# Side-chain swaps in a nanobody against an ACT domain-containing protein

The surface covered by the nanobody consisted mainly of β-strands, bordered by a helix and a loop, on an ACT domain-containing protein from Alphaproteobacteria. Structures and outcomes were all computed, so every statement about binding is a prediction without measured affinities behind it.

Target sequence: MPDAPAGPKQDAERCVRAIFFVTAPADPSLVPRLVEPFAKLGLTPSRLHISREDGDGAEVSADLRIQDIPANTAHLLEKALRRIVGVRSVIALVE

Starting nanobody: QVQLQESGGGSVQAGGSLKLSCAASGRTSSIELMGWFRQAPGQDREFVATILRSGGAAYADSVKGRFTISRDNAKNTGYLQMNSLKPEDTAVYYCAASDSANNFHERGYQYWGQGTQVTVSS

The two are predicted to dock like this:
Amino acid sequence: MPDAPAGPKQDAERCVRAIFFVTAPADPSLVPRLVEPFAKLGLTPSRLHISREDGDGAEVSADLRIQDIPANTAHLLEKALRRIVGVRSVIALVE
Amino acid sequence: QVQLQESGGGSVQAGGSLKLSCAASGRTSSIELMGWFRQAPGQDREFVATILRSGGAAYADSVKGRFTISRDNAKNTGYLQMNSLKPEDTAVYYCAASDSANNFHERGYQYWGQGTQVTVSS
Repeated sequence: MPDAPAGPKQDAERCVRAIFFVTAPADPSLVPRLVEPFAKLGLTPSRLHISREDGDGAEVSADLRIQDIPANTAHLLEKALRRIVGVRSVIALVE
Repeated sequence: QVQLQESGGGSVQAGGSLKLSCAASGRTSSIELMGWFRQAPGQDREFVATILRSGGAAYADSVKGRFTISRDNAKNTGYLQMNSLKPEDTAVYYCAASDSANNFHERGYQYWGQGTQVTVSS
């Protein structure tokens, strides 16, 4: 494969590890919608952990992880997760 | 157990900078996650930034581009560089830490400092 020009484009194509931590109201359809952006990109998360926050049961939290993907792909996943109807927050760590 | 002590708080004018430190002591080799939260009077405590032992970091939207979290694992100390400060950044800032990185919001942190006041005047 020909090398990309040096600079920002090469940095965007480097492989990264990403962790996405998502909070949202408890909604039965949420879990499939959280994994769909990964599936659309042909990716399987390396970790998927969903907790229903007890107490009043009003919130779920989700921990989705993946490694060895291009940095730009991690950005696309973050943007897709933030656009899911009902998502209240996304904390994304990319390294 | 782990104890956390914040330092570096104070008063600055808008546009100014401060650097907060969080010194960890005790069983610090187990700390995977360090973070900063803040609470203004009458408000809920809110997430500011978090960092993994590996250096991966995340920020609240309100501070992205202005704040930088870092940590020195050899010194067991975390840092929050706060630039371009605004009156809205006025709050008590709390350092937090956890042995695990399973929940990055407030509930996921096991250890908490007592807080340091940051005041930004216009």

Residues were numbered sequentially along each chain, without an antibody numbering scheme. The target's strands presented a hydrophobic patch of I19, F21, I91 and L93, flanked by charged residues including R65 and E95. Its loop carried E53 and D54, and its helix E78 and R82. The nanobody met this surface with CDR2, CDR3 and part of its framework. Each step altered the nanobody and was compared with the parent, the best design up to that point.

## 1. A58K

A58K, in CDR2, was predicted to bind far more weakly and was discarded. The alanine had rested against target L93, whereas the variant could not be placed reliably. A long, charged lysine probably suited this close hydrophobic contact poorly.

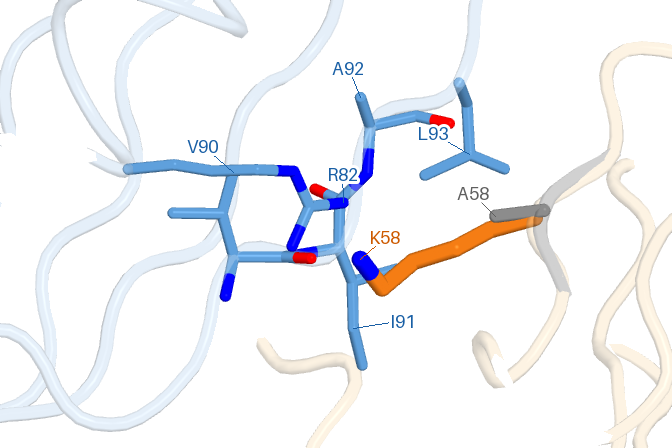
A58K overlaid on the parent's pose near target I91, A92 and L93, with the old side chain gray, the new one orange and target residues blue. Here and below, any dashes link polar atoms that lie close in one sampled model; the description keeps to bonds found in a majority of the models.

## 2. E32S and G56I

With E32S in CDR1 and G56I in CDR2, the modelled interaction became much weaker, and the parent stayed. Binder E32 had made no consistent contact, while the G56 backbone had hydrogen-bonded to target E95. No dependable pose remained. Branched isoleucine may have disturbed that backbone, but the swaps were not separated.

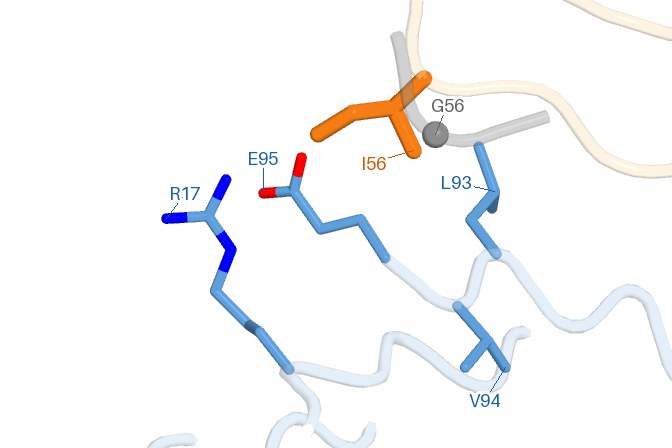
G56I beside target R17, L93, V94 and E95.

## 3. S54N

The CDR2 swap S54N was inferior by the score and was dropped. Asparagine preserved the serine's hydrogen bond to target E95, and binder H105 gained a contact with target V22. These contacts did not explain the decline, although the larger amide may have fitted less well.

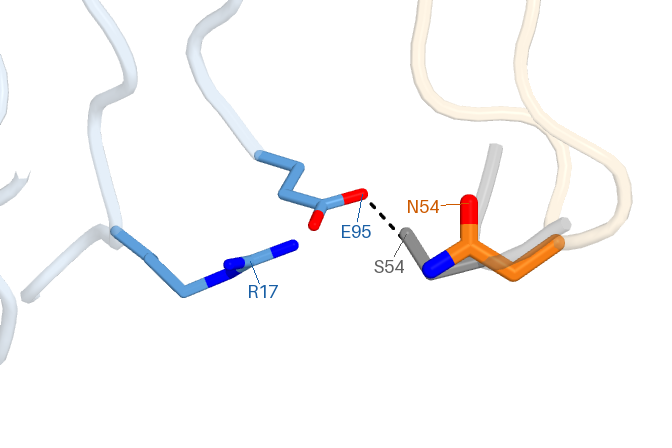
S54N with target R17 and E95.

## 4. D99F

D99F, in CDR3, was computed to be favorable and became the new parent. Neither residue touched the target consistently, so direct contacts offered no explanation. Exchanging a negative charge for an aromatic ring may have helped indirectly, by altering the loop's conformation.

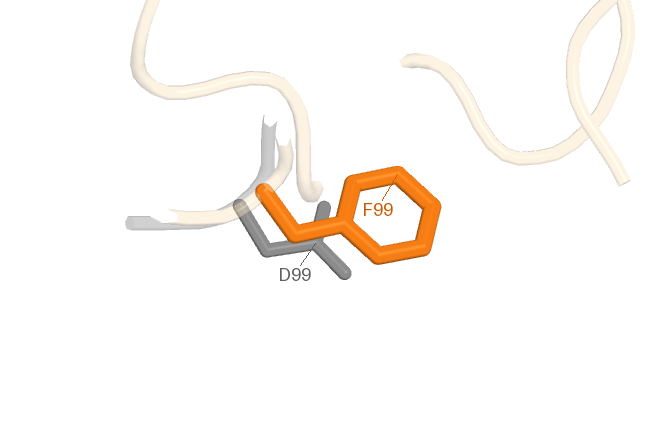
D99F, with no target residue near enough to be drawn.

## 5. L52I and A101V

Together, L52I in CDR2 and A101V in CDR3 were expected to enhance affinity, and both were carried forward. Isoleucine lay against target L93 as leucine had, and valine retained the backbone hydrogen bond to target R65. The β-branched side chains may have steadied these contacts, but neither swap could be credited individually.

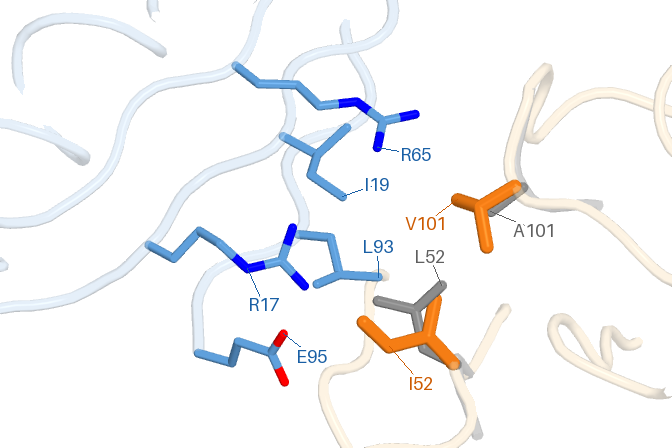
L52I and A101V among target R17, I19, R65, L93 and E95.

## 6. N102H

N102H, in CDR3, left predicted binding essentially unchanged and was not adopted. Asparagine had grazed target F21, R47 and D63, and histidine added only a glancing contact with R65. Such a loose association plausibly left room for either polar residue.

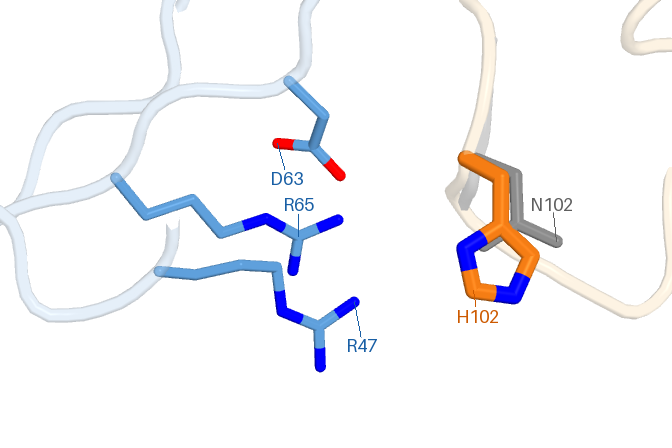
N102H near target R47, D63 and R65.

## 7. N103H

The neighboring CDR3 swap, N103H, proved far inferior by the score and was rejected. In the parent, asparagine only brushed target F21, E53 and S61, yet histidine left the docking uncertain. The asparagine's shape or hydrogen bonding may have mattered more than its light contacts suggested.

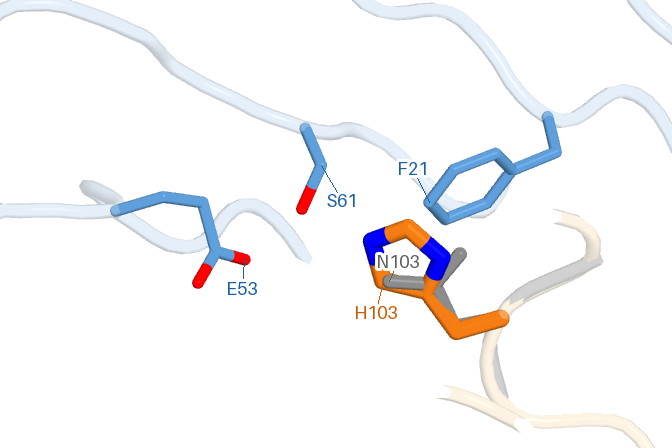
N103H facing target F21, E53 and S61.

## 8. A58V and N102K

Combining A58V in CDR2 with N102K in CDR3 was expected to reduce affinity sharply, so neither was kept. No reliable pose emerged. Valine added bulk where alanine had met target L93, and lysine brought positive charge near target R47. Crowding at binder position 58 would agree with step 1, but either swap could have been responsible.

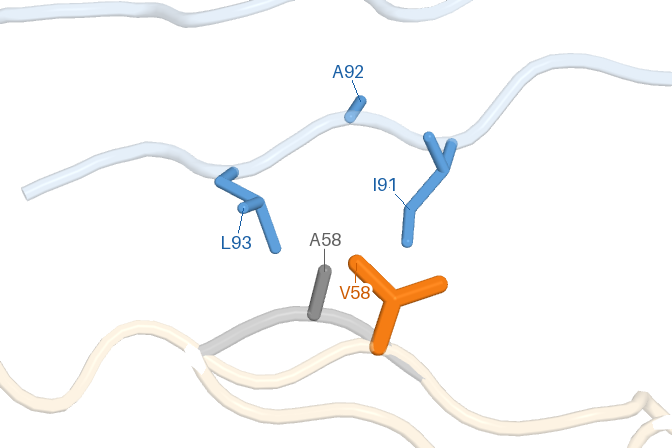
A58V against target I91, A92 and L93.

## 9. S54L and R107E

S54L in CDR2 and R107E in CDR3 were computed to be highly unfavorable as a pair, and the parent was retained. The serine had hydrogen-bonded to target E95, and the arginine had formed a salt bridge with target E53. The variant had no trustworthy pose. Leucine lacked the hydroxyl and glutamate could repel E53, but this step could not apportion the loss.

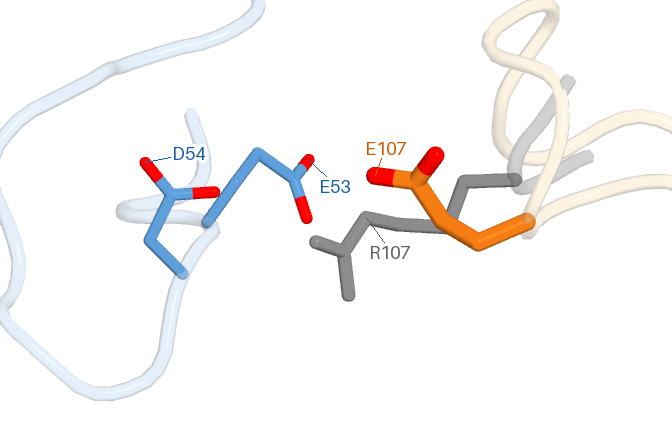
R107E superimposed on the parent's pose near target E53 and D54.

## 10. S54G

The modelled interaction weakened with S54G, which was set aside. Glycine made only marginal contact with target E95, where serine had donated a hydrogen bond. Since asparagine had kept that bond and still fallen short, the position appeared to need both a donor and a compact shape.

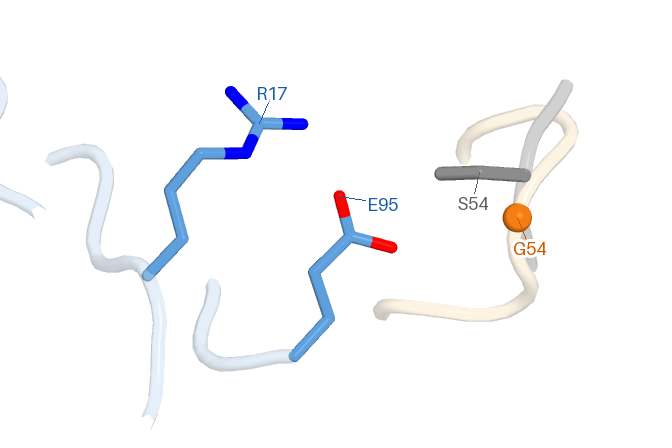
S54G next to target R17 and E95.

## 11. A57Y

A57Y, in CDR2, was predicted to bind much more weakly and went no further. Tyrosine skimmed target A92, L93 and V94 just as alanine had. The contacts therefore did not account for the loss, though the ring may have been hard to accommodate in this loop.

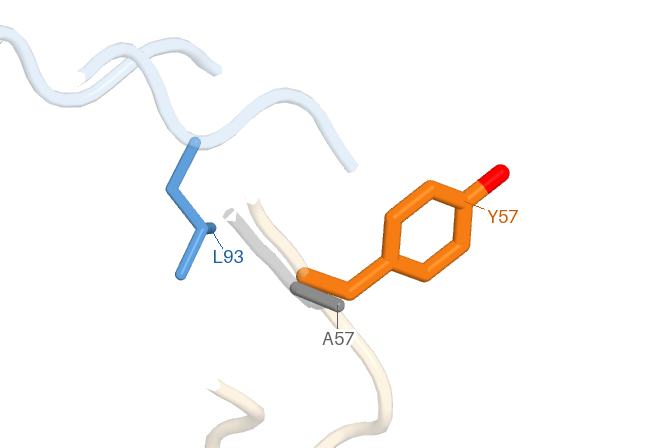
A57Y alongside target L93.

## 12. N103I

N103I was expected to reduce affinity greatly and was discarded. The asparagine's light contacts with target F21, E53 and S61 gave way to an unresolved binding mode. Aromatic and aliphatic replacements had now both fared badly, suggesting a specific need for the small amide.

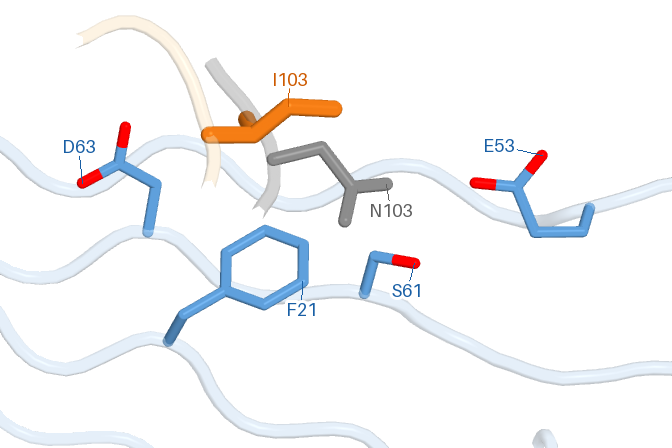
N103I amid target F21, E53, S61 and D63.

## 13. S54L

On its own, S54L was far inferior by the score and was not retained. Leucine could not replace the serine's hydrogen bond to target E95, and the complex could not be modelled with confidence. This swap was thus sufficient for a loss like that in step 9, leaving the effect of R107E unknown.

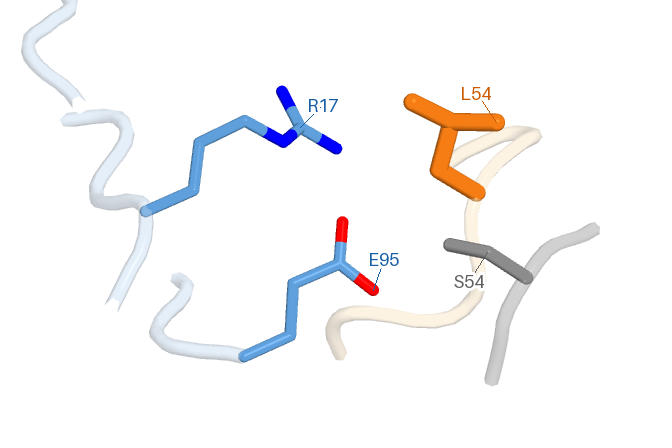
S54L near target R17 and E95.

## 14. G56R

G56R made the modelled interaction much weaker, and the parent stood. Arginine lay against target E95, but the glycine's backbone hydrogen bond was gone and no salt bridge replaced it. Consistent with step 2, this part of CDR2 probably needed glycine's small size or backbone freedom.

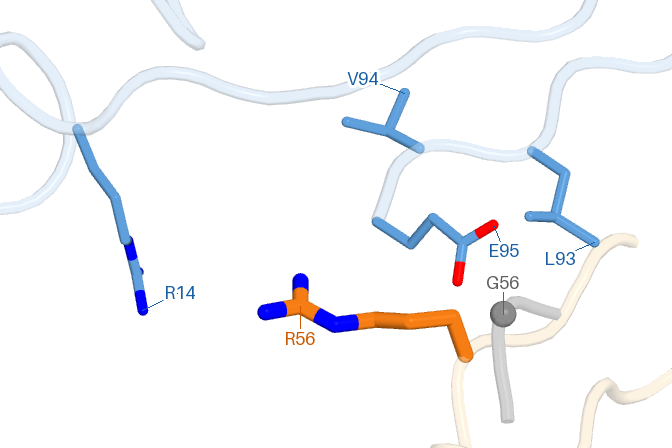
G56R with target R14, L93, V94 and E95.

## 15. R107K

R107K was computed to be roughly neutral, so arginine was kept. The salt bridge and packing with target E53 gave way to faint contacts with target E53 and D54. A positive charge near this acidic loop may have sufficed, or the bridge may have contributed little.

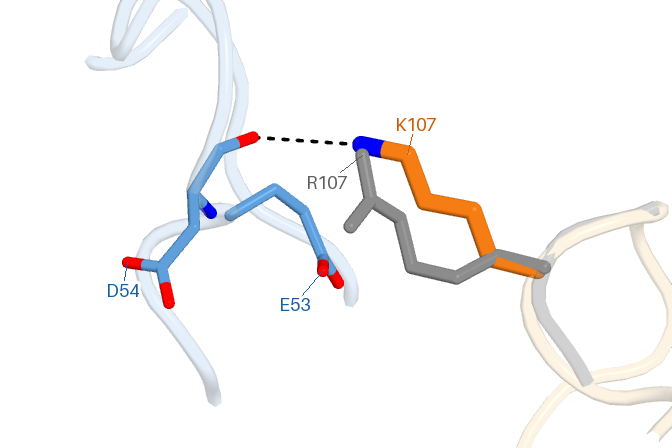
R107K beside target E53 and D54.

## 16. A57L

A57L was computed to be strongly unfavorable and was dropped. Leucine had the same slight contacts as alanine with target A92, L93 and V94, which again left the result unexplained. Taken with A57Y, it suggested that this position tolerated bulk poorly.

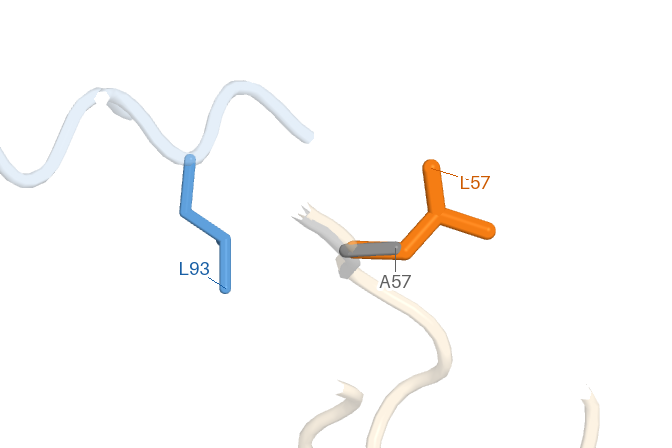
A57L alongside target L93.

## 17. H105L

The CDR3 swap H105L was predicted to bind more tightly and was adopted. Histidine had packed against target T23 and I91 and hydrogen-bonded to target S89. Leucine gave up that bond and sat against target F21 and I91. Better coverage of the hydrophobic patch probably outweighed the lost polar contact.

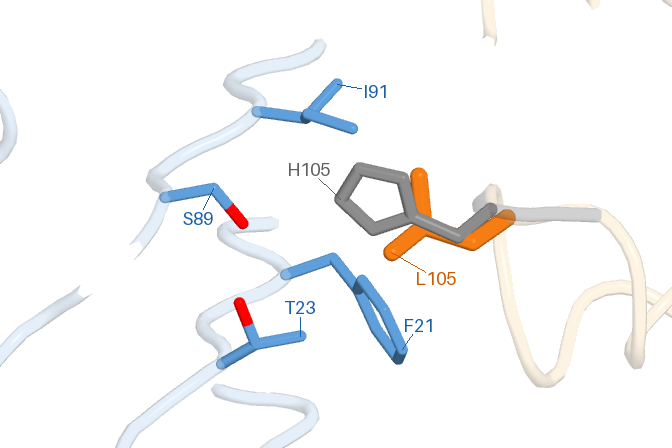
H105L among target F21, T23, S89 and I91.

## Final design and the target's preferences

The best design carried L52I, D99F, A101V and H105L. It was far superior to the starting nanobody by the score, and its interface was predicted with confidence.

Final nanobody: QVQLQESGGGSVQAGGSLKLSCAASGRTSSIELMGWFRQAPGQDREFVATIIRSGGAAYADSVKGRFTISRDNAKNTGYLQMNSLKPEDTAVYYCAASFSVNNFLERGYQYWGQGTQVTVSS

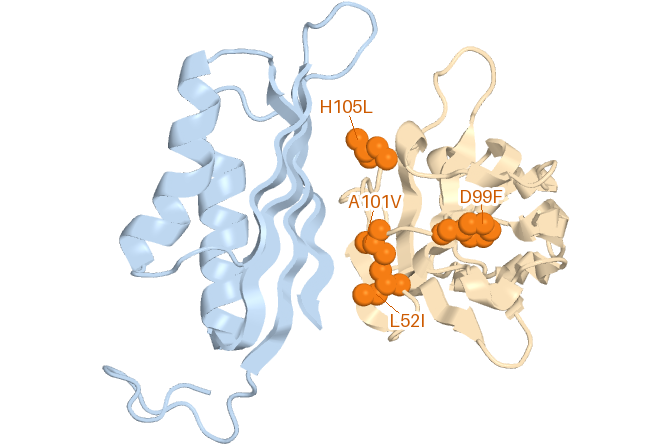
The final complex, with the target pale blue, the binder pale orange and side chains differing from the start shown as orange spheres.

The predictions favored hydrophobic side chains over the target's strands. Binder F104 covered target I19, F21, I91 and L93, while binder L105 met F21 and I91. Binder F47 also lay on I91, and binder I52 and A58 on L93. Phenylalanine was preferred to aspartate at binder position 99, despite making no steady contact.

Polar contacts surrounded this core. Target E95 accepted hydrogen bonds from binder S54 and the G56 backbone, and target R65 bonded to the binder's V101 backbone. Binder D61, K64 and R107 formed salt bridges with target R82, E78 and E53, respectively, although K64 also lay near the like-charged R82. Lysine served about as well as arginine at binder position 107. Of these contacts and the core, those of binder F47, D61, K64 and F104 were never tested by a swap.

Above all, the predictions favored keeping CDR2 compact, with serine at 54, glycine at 56 and alanine at 57 and 58, and retaining asparagine at 103 in CDR3. Larger or more hydrophobic replacements at these binder positions were the changes to avoid, even where the original residue scarcely reached the target.